# Fitting a helical minibinder to a GNAT acetyltransferase

The target is a GNAT-family acetyltransferase from Saliniramus, or possibly one domain of it.

Target sequence: MSVIRPVRDGDAQDLFGLLTLCFAEYPGCFTDPHDDLPDLLRPASHAAENGIDFFVIEDDGGRVCASIAMDNPAPQTIEIHRLYVRPDCRGRGLARMLVDHVETRARAAGATRIILWSDTRFENAHALYEKRGYVRAPQARELGDVSGSVEWFFDKKL

Starting binder, 65 residues: RRASLSIMERFVKAIFDYFRGYRDDPELGREYAPILLQNFERMYEKGIISEEVYEELREFLESFQ

The two are predicted to dock like this:
């Protein structure tokens, strides 16, 4: 049974592995030890320090297999971050469950809008968001990171 | 004399610790090891990790197989 829970600092190992496996599927996407590790070595503490709500799902063996984070970058606006599903756990609706969780929390908090930026290479994530009523804007941003990431902006009115 | 691990030492340790967790599920470990090896080779080629770090990760993941 899939249960969404808040992240713990003890999840660091599983989250780093989750991120690394998800990025390894896309040629040119890399975990960056300098940029990603500091946040993920203390994920609950980092989230608390930065006003982030960070949630995970465990597999049947107690390992973290999916994640999502959210913060509030502007009044009545929620932003999604860190939506990942471990490759062997896909096809079970976990990403949908996590996005639903954020949408429920966003509505309860009085948000009128959810936004996100998604790497142009993450086509399955784009399809998920579009099926759920997120609209891709024409603007893109270049991150200048080790992965050469370019991201699409997605927006959903609640 | 307590020294913090460098960022690269922490990266290597995190991979070792994570992959050891698949010791009791060797089918998943065997499935994931080639994917990670290819990714780490690309990271080395782009200078994200040093040759020494890459060799250590490679030896570990190959021995898991």
């Amino acid at each position: 049974m899939s249960v969404i829970r808040p992240v713990r600092d003890g999840d660091a190992q599983d989250l780093f592995g989750l991120l690394t496996l998800c990025f390894a599927e896309y040629p040119g996407c890399f975990t960056d030890p300098h940029d990603d590790l500091p946040d993920l070595l203390r994920p609950a503490s980092h989230a608390a320090e930065n006003g982030i709500d960070f949630f995970v799902i465990e597999d049947d063996g107690g390992r973290v297999c999916a994640s999502i984070a959210m913060d509030n970058p502007a009044p009545q606006t929620i932003e999604i971050h860190r939506l990942y599903v471990r490759p062997d756990c896909r096809g079970r609706g976990l990403a949908r469950m996590l996005v639903d969780h954020v949408e429920t929390r966003a509505r309860a908090a009085g948000a009128t809008r959810i936004i996100l930026w998604s790497d142009t290479r993450f086509e399955n994530a784009h399809a998920l968001y579009e099926k759920r009523g997120y609209v891709r804007a024409p603007q893109a941003r270049e991150l200048g990171d080790v992965s050469g990431s370019v991201e699409w902006f997605f927006d959903k009115k609640l | 004399r307590r020294a913090s691990l460098s960022i690269m030492e922490r990266f290597v340790k995190a991979i070792f610790d994570y992959f050891r967790g698949y010791r009791d599920d060797p089918e998943l470990g065997r499935e994931y090891a080639p994917i990670l090896l290819q990714n780490f080779e690309r990271m080395y080629e782009k200078g994200i990790i040093s040759e020494e770090v890459y060799e250590e990760l490679r030896e570990f993941l190959e021995s898991f197989q």

The site follows a helical stretch of the target from Gln13 to Glu25. It is flanked by a largely nonpolar patch containing Phe30, Pro33 and Leu37, and by a charged patch containing Arg63, Arg86 and Asp88. The binder lays two helices against this surface.

All structures here are computed, and every outcome comes from comparing predicted interfaces, not from measurement. Each step mutates the baseline, the best binder so far, which is replaced only when a variant improves on it.

## Step 1: Ile7 to Leu, Asp17 to Ser

In the binder's first helix, Ile7 rests on target Pro33 and His34, while Asp17 contacts target Gln13 and shares a backbone hydrogen bond with it. The mutations are predicted to be tolerated, without gain, so the baseline stays. Leu7 keeps both partners and adds target Leu41, and Ser17 hydrogen-bonds to Gln13. Each seems to do much the same job as its predecessor.

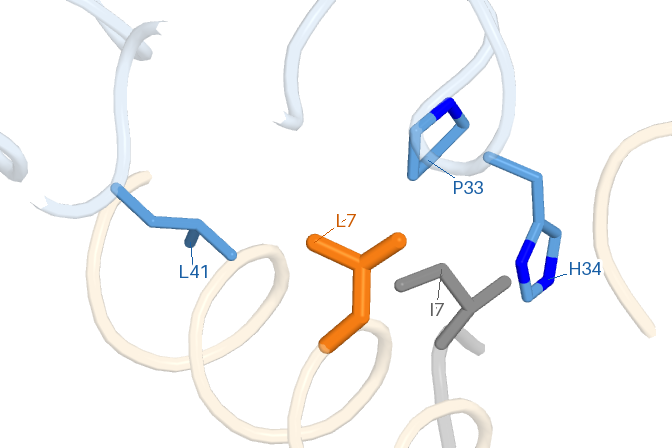
Ile7 to Leu, with the old side chain gray, the new one orange, and target Pro33, His34 and Leu41 blue. Throughout, dashed lines are the polar contacts of just the one model drawn; a bond that most other predictions lack is treated as absent in the text.

## Step 2: Met8 to Ile, Asn39 to Leu

Binder Met8 touches target Pro33. Asn39, in the second helix, meets target Ala24 and hydrogen-bonds to the backbone of Cys29. The variant is less likely to bind, by the model, and cannot be placed reliably. Leucine's side chain cannot make that hydrogen bond, a possible cause, though Ile8 may also contribute.

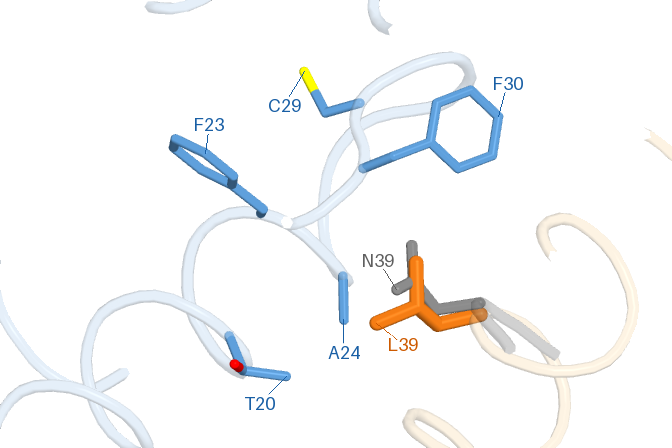
Asn39 to Leu, with target Thr20, Phe23, Ala24, Cys29 and Phe30.

## Step 3: Met8 to Ser, Lys46 to Phe

Binder Met8 and Lys46 lie against target Pro33 and Phe30, respectively. Replacing them is predicted to be damaging. No dependable pose emerges, so contacts cannot explain the result. Both variants lacking Met8 fare poorly, which hints at a role for it, but each carries a second mutation.

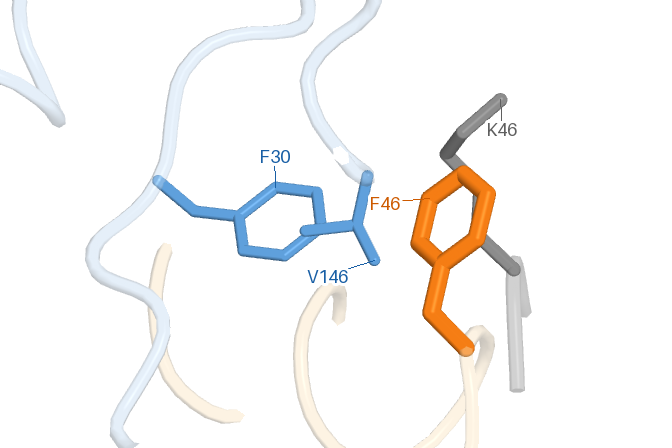
Lys46 to Phe, with target Phe30 and Val146.

## Step 4: Phe40 to Ile, Met43 to Phe

On the binder's second helix, Phe40 contacts target Thr20 and Met43 contacts target Phe30. By the model, this pair makes binding less likely, and the binder's placement becomes uncertain. All the side chains involved are nonpolar, so the difficulty may be one of shape.

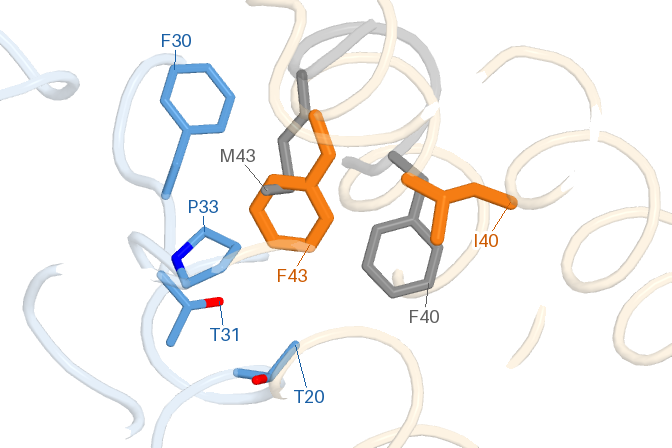
Met43 to Phe and Phe40 to Ile, laid onto the baseline's pose, with target Thr20, Phe30, Thr31 and Pro33.

## Step 5: Arg10 to Phe, Gly21 to Gln

Binder Arg10 only grazes target Leu41, and Gly21 scarcely reaches target Arg63. Together the mutations are predicted to be highly advantageous, and both enter the baseline.

Phe10 settles against target Ala12, Gln13, Phe16 and Leu41, while Gln21 lightly touches target Asp59, Arg63 and Arg86. Binder Asp17 gains a backbone hydrogen bond with Arg63. The ring may help by covering nonpolar surface, and glutamine may steady the helix better than glycine, but this step cannot separate their effects.

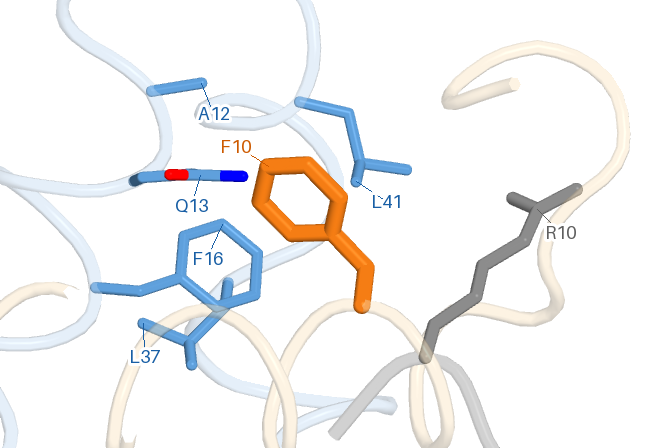
Arg10 to Phe, with target Ala12, Gln13, Phe16, Leu37 and Leu41.

## Step 6: Ala14 to Ser, Tyr18 to Gln

Binder Ala14 sits against target Gln13 and Phe16. Tyr18 now contacts target Asp14, Gly17, Leu18, Arg63 and Arg86, and hydrogen-bonds to Arg86 and the Val64 backbone. The variant is far less likely to bind, by the model. Ser14 keeps alanine's neighbours, whereas Gln18 rests only on target Leu21, so the loss of tyrosine's network is the likelier cause.

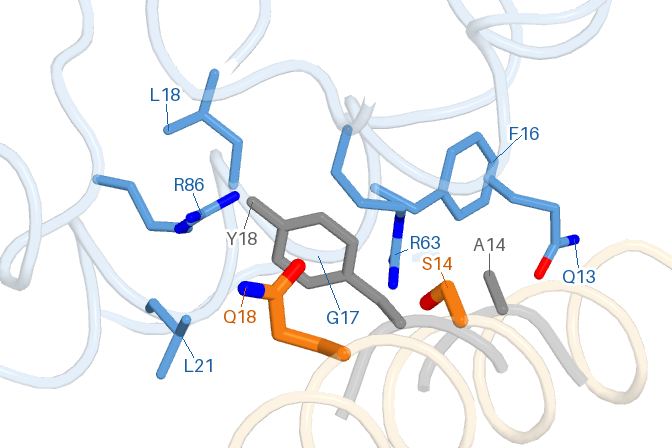
Tyr18 to Gln and Ala14 to Ser, with target Gln13, Phe16, Gly17, Leu18, Leu21, Arg63 and Arg86.

## Step 7: Leu28 to Asn

Leu28, in the binder's second helix, presses on target Asp88. This single mutation is predicted to be advantageous and joins the baseline. Asn28 hardly touches Asp88, while binder Tyr22 now lies against it. Removing a nonpolar group from beside a carboxylate plausibly helps. The contacts explain this only partly, since binder Tyr32 loses a hydrogen bond to Asp88 and binder Asp25 brings a like charge close to it.

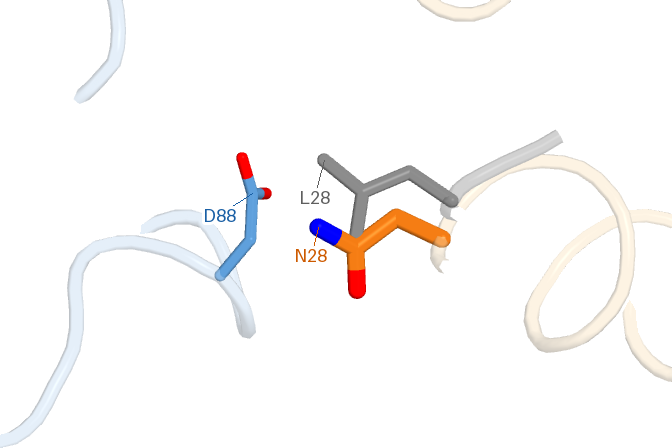
Leu28 to Asn, beside target Asp88.

## Step 8: Ile7 to Leu, Ala14 to Asn

Binder Ile7 now reaches target Phe16, Pro33, His34, Pro38 and Leu41, and Ala14 meets Gln13 and Phe16. The prediction is that the pair is severely damaging. Leu7 contacts only target Pro33 and Leu37, and Asn14 only Phe16. Because Leu7 is tolerated in step 1, albeit in another background, crowding by the larger residue at position 14 is the stronger suspect.

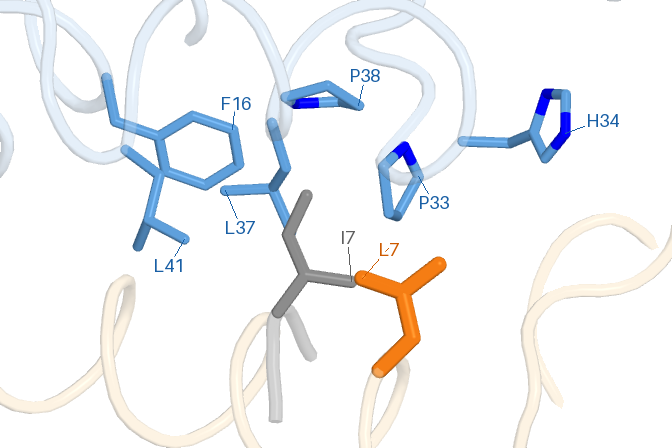
Ile7 to Leu, with target Phe16, Pro33, His34, Leu37, Pro38 and Leu41.

## Step 9: Tyr18 to Ile

Binder Tyr18 bridges the target helix around Gly17 and the loop residues Arg63, Val64 and Arg86. With isoleucine in its place, binding is far less likely, by the model. Ile18 makes only glancing contacts, and binder Tyr22 loses its hydrogen bond to Arg86. This mutation isolates position 18, where tyrosine probably supplies both reach and a hydrogen-bonding tip.

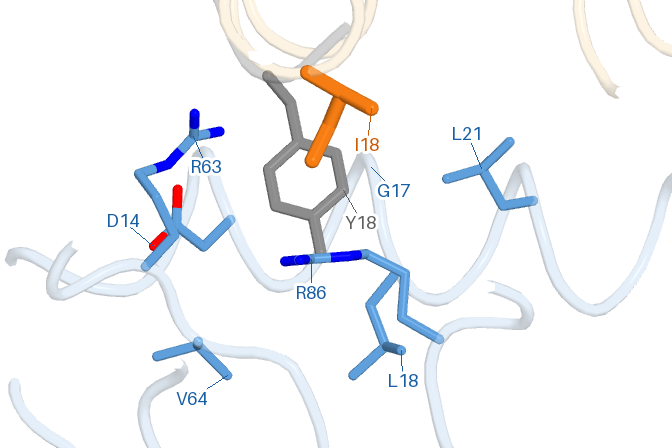
Tyr18 to Ile, with target Asp14, Gly17, Leu18, Leu21, Arg63, Val64 and Arg86.

## Step 10: Asp17 to Glu, Tyr32 to Ser

Binder Asp17 shares a backbone hydrogen bond with target Arg63. Tyr32 covers target Leu21, Pro87 and Asp88 and bonds to the Asp88 backbone. These mutations are predicted to be very damaging. Glu17 merely brushes target Gln13 and Arg63, and Ser32 scarcely reaches Leu21. Lost bulk at position 32 is a plausible reason, although glutamate may share responsibility.

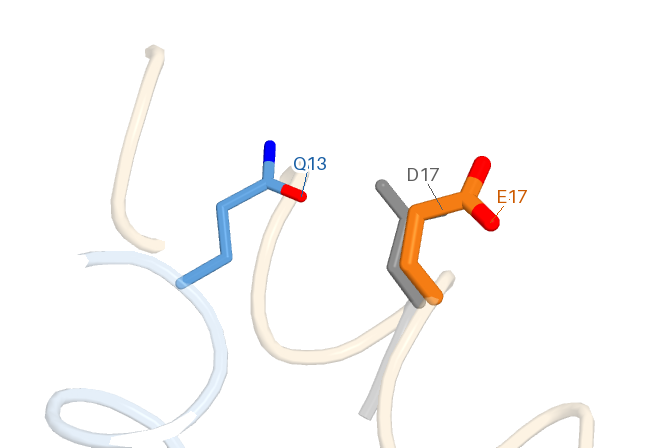
Asp17 to Glu, beside target Gln13.

## Step 11: Met8 to Arg, Tyr18 to Asp

Binder Met8 leans on target Pro33, and Tyr18 holds its hydrogen bonds to target Val64 and Arg86. The model finds this variant much less likely to bind and gives it no trustworthy pose. Although the target offers arginines nearby, aspartate is probably too short to stand in for tyrosine. The effect of Arg8 cannot be separated.

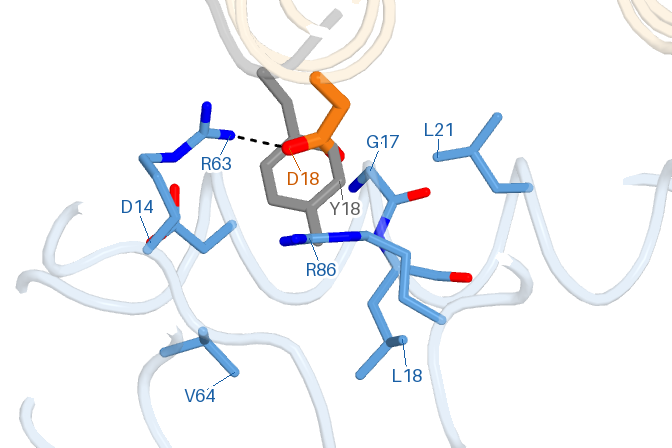
Tyr18 to Asp, with target Asp14, Gly17, Leu18, Leu21, Arg63, Val64 and Arg86.

## Step 12: Ala14 to Met, Ile35 to Arg

Binder Ala14 fits against target Gln13 and Phe16, and Ile35 covers target Ala24. A strongly damaging effect is predicted. Met14 retains only Phe16, Arg35 skims target Ala24 and Glu25, and binder Ile7 loses target Phe16, His34 and Pro38. The same Ile7 position loses those partners in step 8, suggesting that bulk at position 14 displaces the first helix, though neither step isolates it.

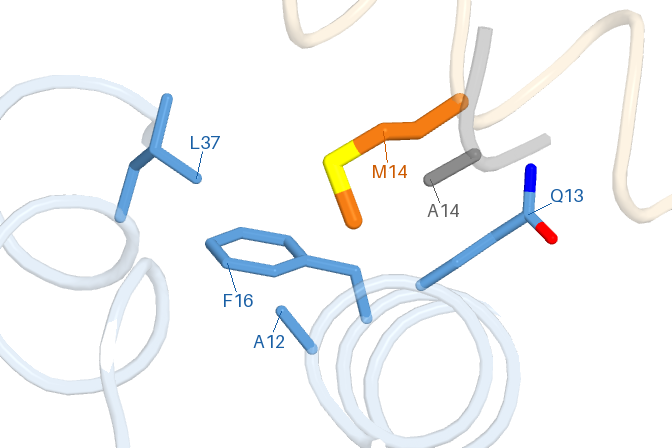
Ala14 to Met, with target Ala12, Gln13, Phe16 and Leu37.

## Step 13: Tyr32 to Ile, Lys46 to Phe

Binder Tyr32 spans target Leu21, Pro87 and Asp88, while Lys46 lies on target Phe30. The variant is about as likely to bind as the baseline, by the model, and is not kept. Ile32 holds on to Leu21, and Phe46 to Phe30. Set beside serine in step 10, this suggests that covering Leu21 matters more than tyrosine's hydrogen bond, unless Phe46 offsets a loss.

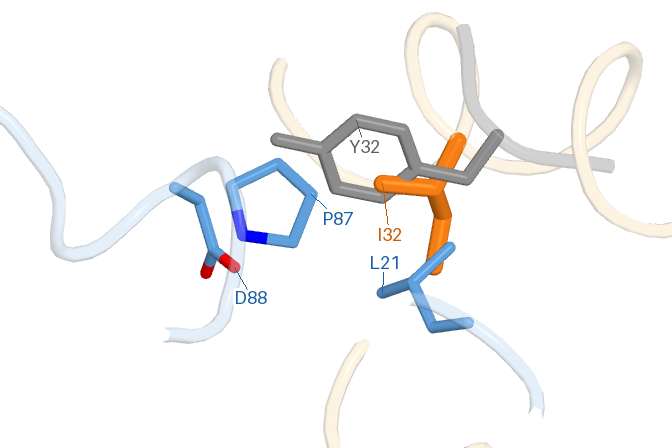
Tyr32 to Ile, with target Leu21, Pro87 and Asp88.

## Step 14: Phe10 to Tyr, Tyr18 to Trp

Binder Phe10 contacts target Ala12, Gln13, Phe16 and Leu41, and Tyr18 reaches past target Gly17 to Val64 and Arg86. Exchanging these rings is predicted to be damaging. Tyr10 loses Gln13. Trp18 rests on target Asp14, Gly17 and Leu21 without tyrosine's hydrogen bonds, so aromatic bulk alone appears insufficient there.

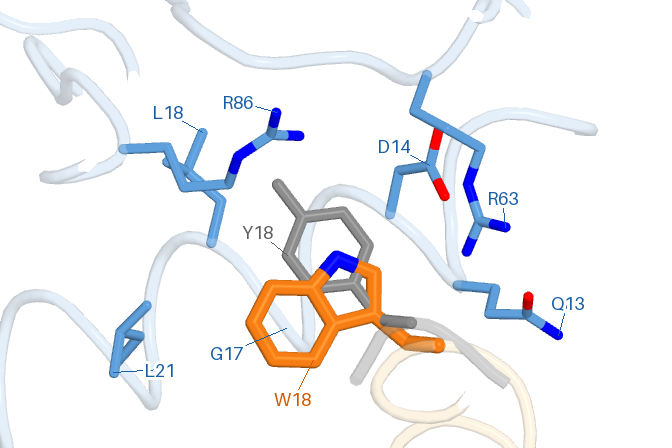
Tyr18 to Trp, with target Gln13, Asp14, Gly17, Leu18, Leu21, Arg63 and Arg86.

## Step 15: Asn39 to Gln, Arg42 to Gln

Binder Asn39 touches target Ala24 and Phe30 and bonds to the Cys29 backbone, while Arg42 just grazes target Gly28. The pair is predicted to be tolerated, leaving the baseline unchanged. Gln39 preserves asparagine's contacts, and Gln42 meets Phe30. Unlike leucine in step 2, glutamine retains an amide, which may be what position 39 needs.

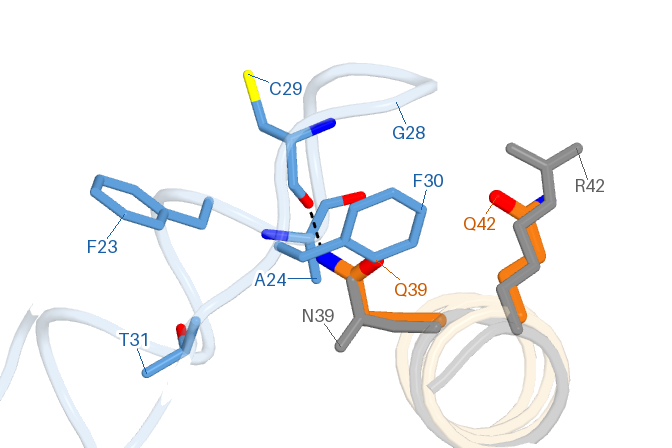
Asn39 to Gln and Arg42 to Gln, with target Phe23, Ala24, Gly28, Cys29, Phe30 and Thr31.

## Step 16: Phe10 to Arg, Asp17 to Ser

Binder Phe10, here returned to its starting identity, covers target Ala12, Gln13, Phe16 and Leu41. Asp17 has its backbone hydrogen bond with target Arg63. The variant is more likely to bind, by the model, and becomes the baseline.

Arg10 only brushes Phe16 and Leu41, but Ser17 keeps the backbone bond and adds another hydrogen bond to Arg63, which may explain the gain. In step 1, serine bonds to target Gln13 instead, so its value may depend on context. Phe10 appears dispensable here, hinting that Gln21 contributes to step 5.

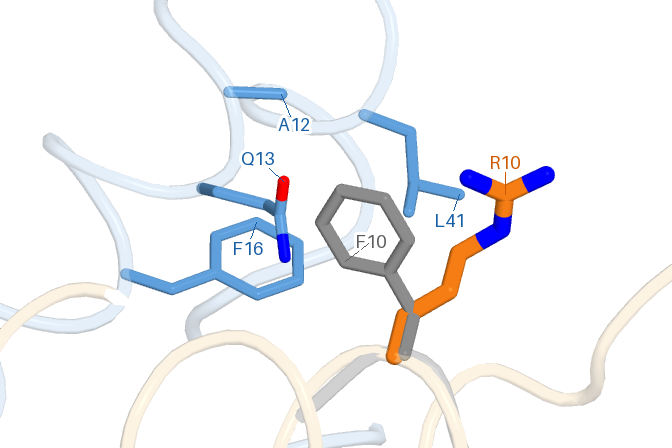
Phe10 to Arg, with target Ala12, Gln13, Phe16 and Leu41.

## Step 17: Tyr18 to Glu, Ile35 to Met

Binder Tyr18 still links the target helix to Arg63, Val64 and Arg86, and Ile35 rests on target Ala24. This combination is predicted to be severely damaging and is set aside. With no reliable pose, the new contacts are unknown. The result fits the other replacements of Tyr18, though Met35 may contribute.

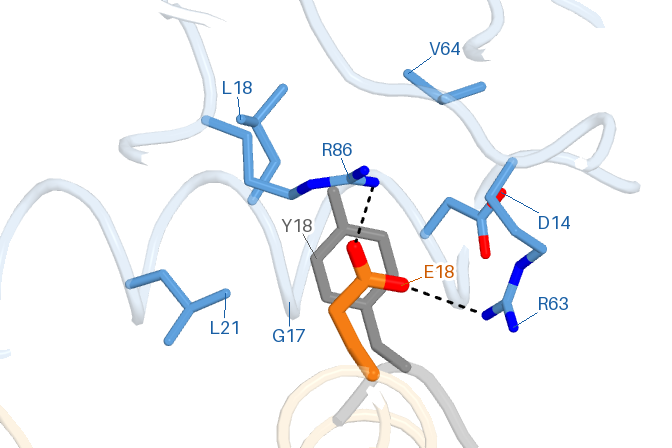
Tyr18 to Glu, with target Asp14, Gly17, Leu18, Leu21, Arg63, Val64 and Arg86.

## The design with Asp17 to Ser, Gly21 to Gln and Leu28 to Asn

The best design overall comes from step 16 and differs from the start by these three mutations. By the model, it is far more likely to bind than the starting binder, and its interface is predicted with confidence.

Final sequence: RRASLSIMERFVKAIFSYFRQYRDDPENGREYAPILLQNFERMYEKGIISEEVYEELREFLESFQ

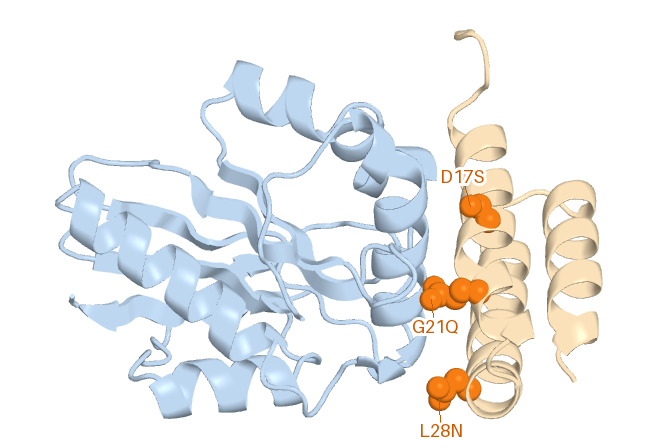
The final complex, with the target pale blue, the binder pale orange, and side chains that differ from the start as orange spheres.

## What this target wants from a binder

The predictions most clearly favor tyrosine at binder position 18, lying over target Gly17 and hydrogen-bonding to Arg86 and the Val64 backbone. Around it they favor neutral polar side chains facing the charged patch. Binder Ser17 bonds to target Arg63, Gln21 to Arg86, and Tyr22 to Arg86 and Asp88, while Asn28 is preferred over leucine near Asp88. Of the retained mutations, only Asn28 is tested alone.

Elsewhere the modelled interface is mainly nonpolar. Binder Ile7, Met8 and Phe11 gather around target Pro33. Binder Ile15, Leu36 and Phe40 cover target Thr20, and binder Met43 and Ile48 meet target Phe30. Position 32 appears to need enough bulk to cover target Leu21, position 39 an amide for the target Cys29 backbone, and position 14 a side chain as small as alanine's.

The predictions argue against replacing Tyr18, even with another ring or an acid. On the weaker evidence of paired mutations, they also discourage enlarging Ala14, shrinking Tyr32 to serine, removing the amide at position 39, and disturbing the nonpolar side chains at binder positions 8, 35, 40 and 43.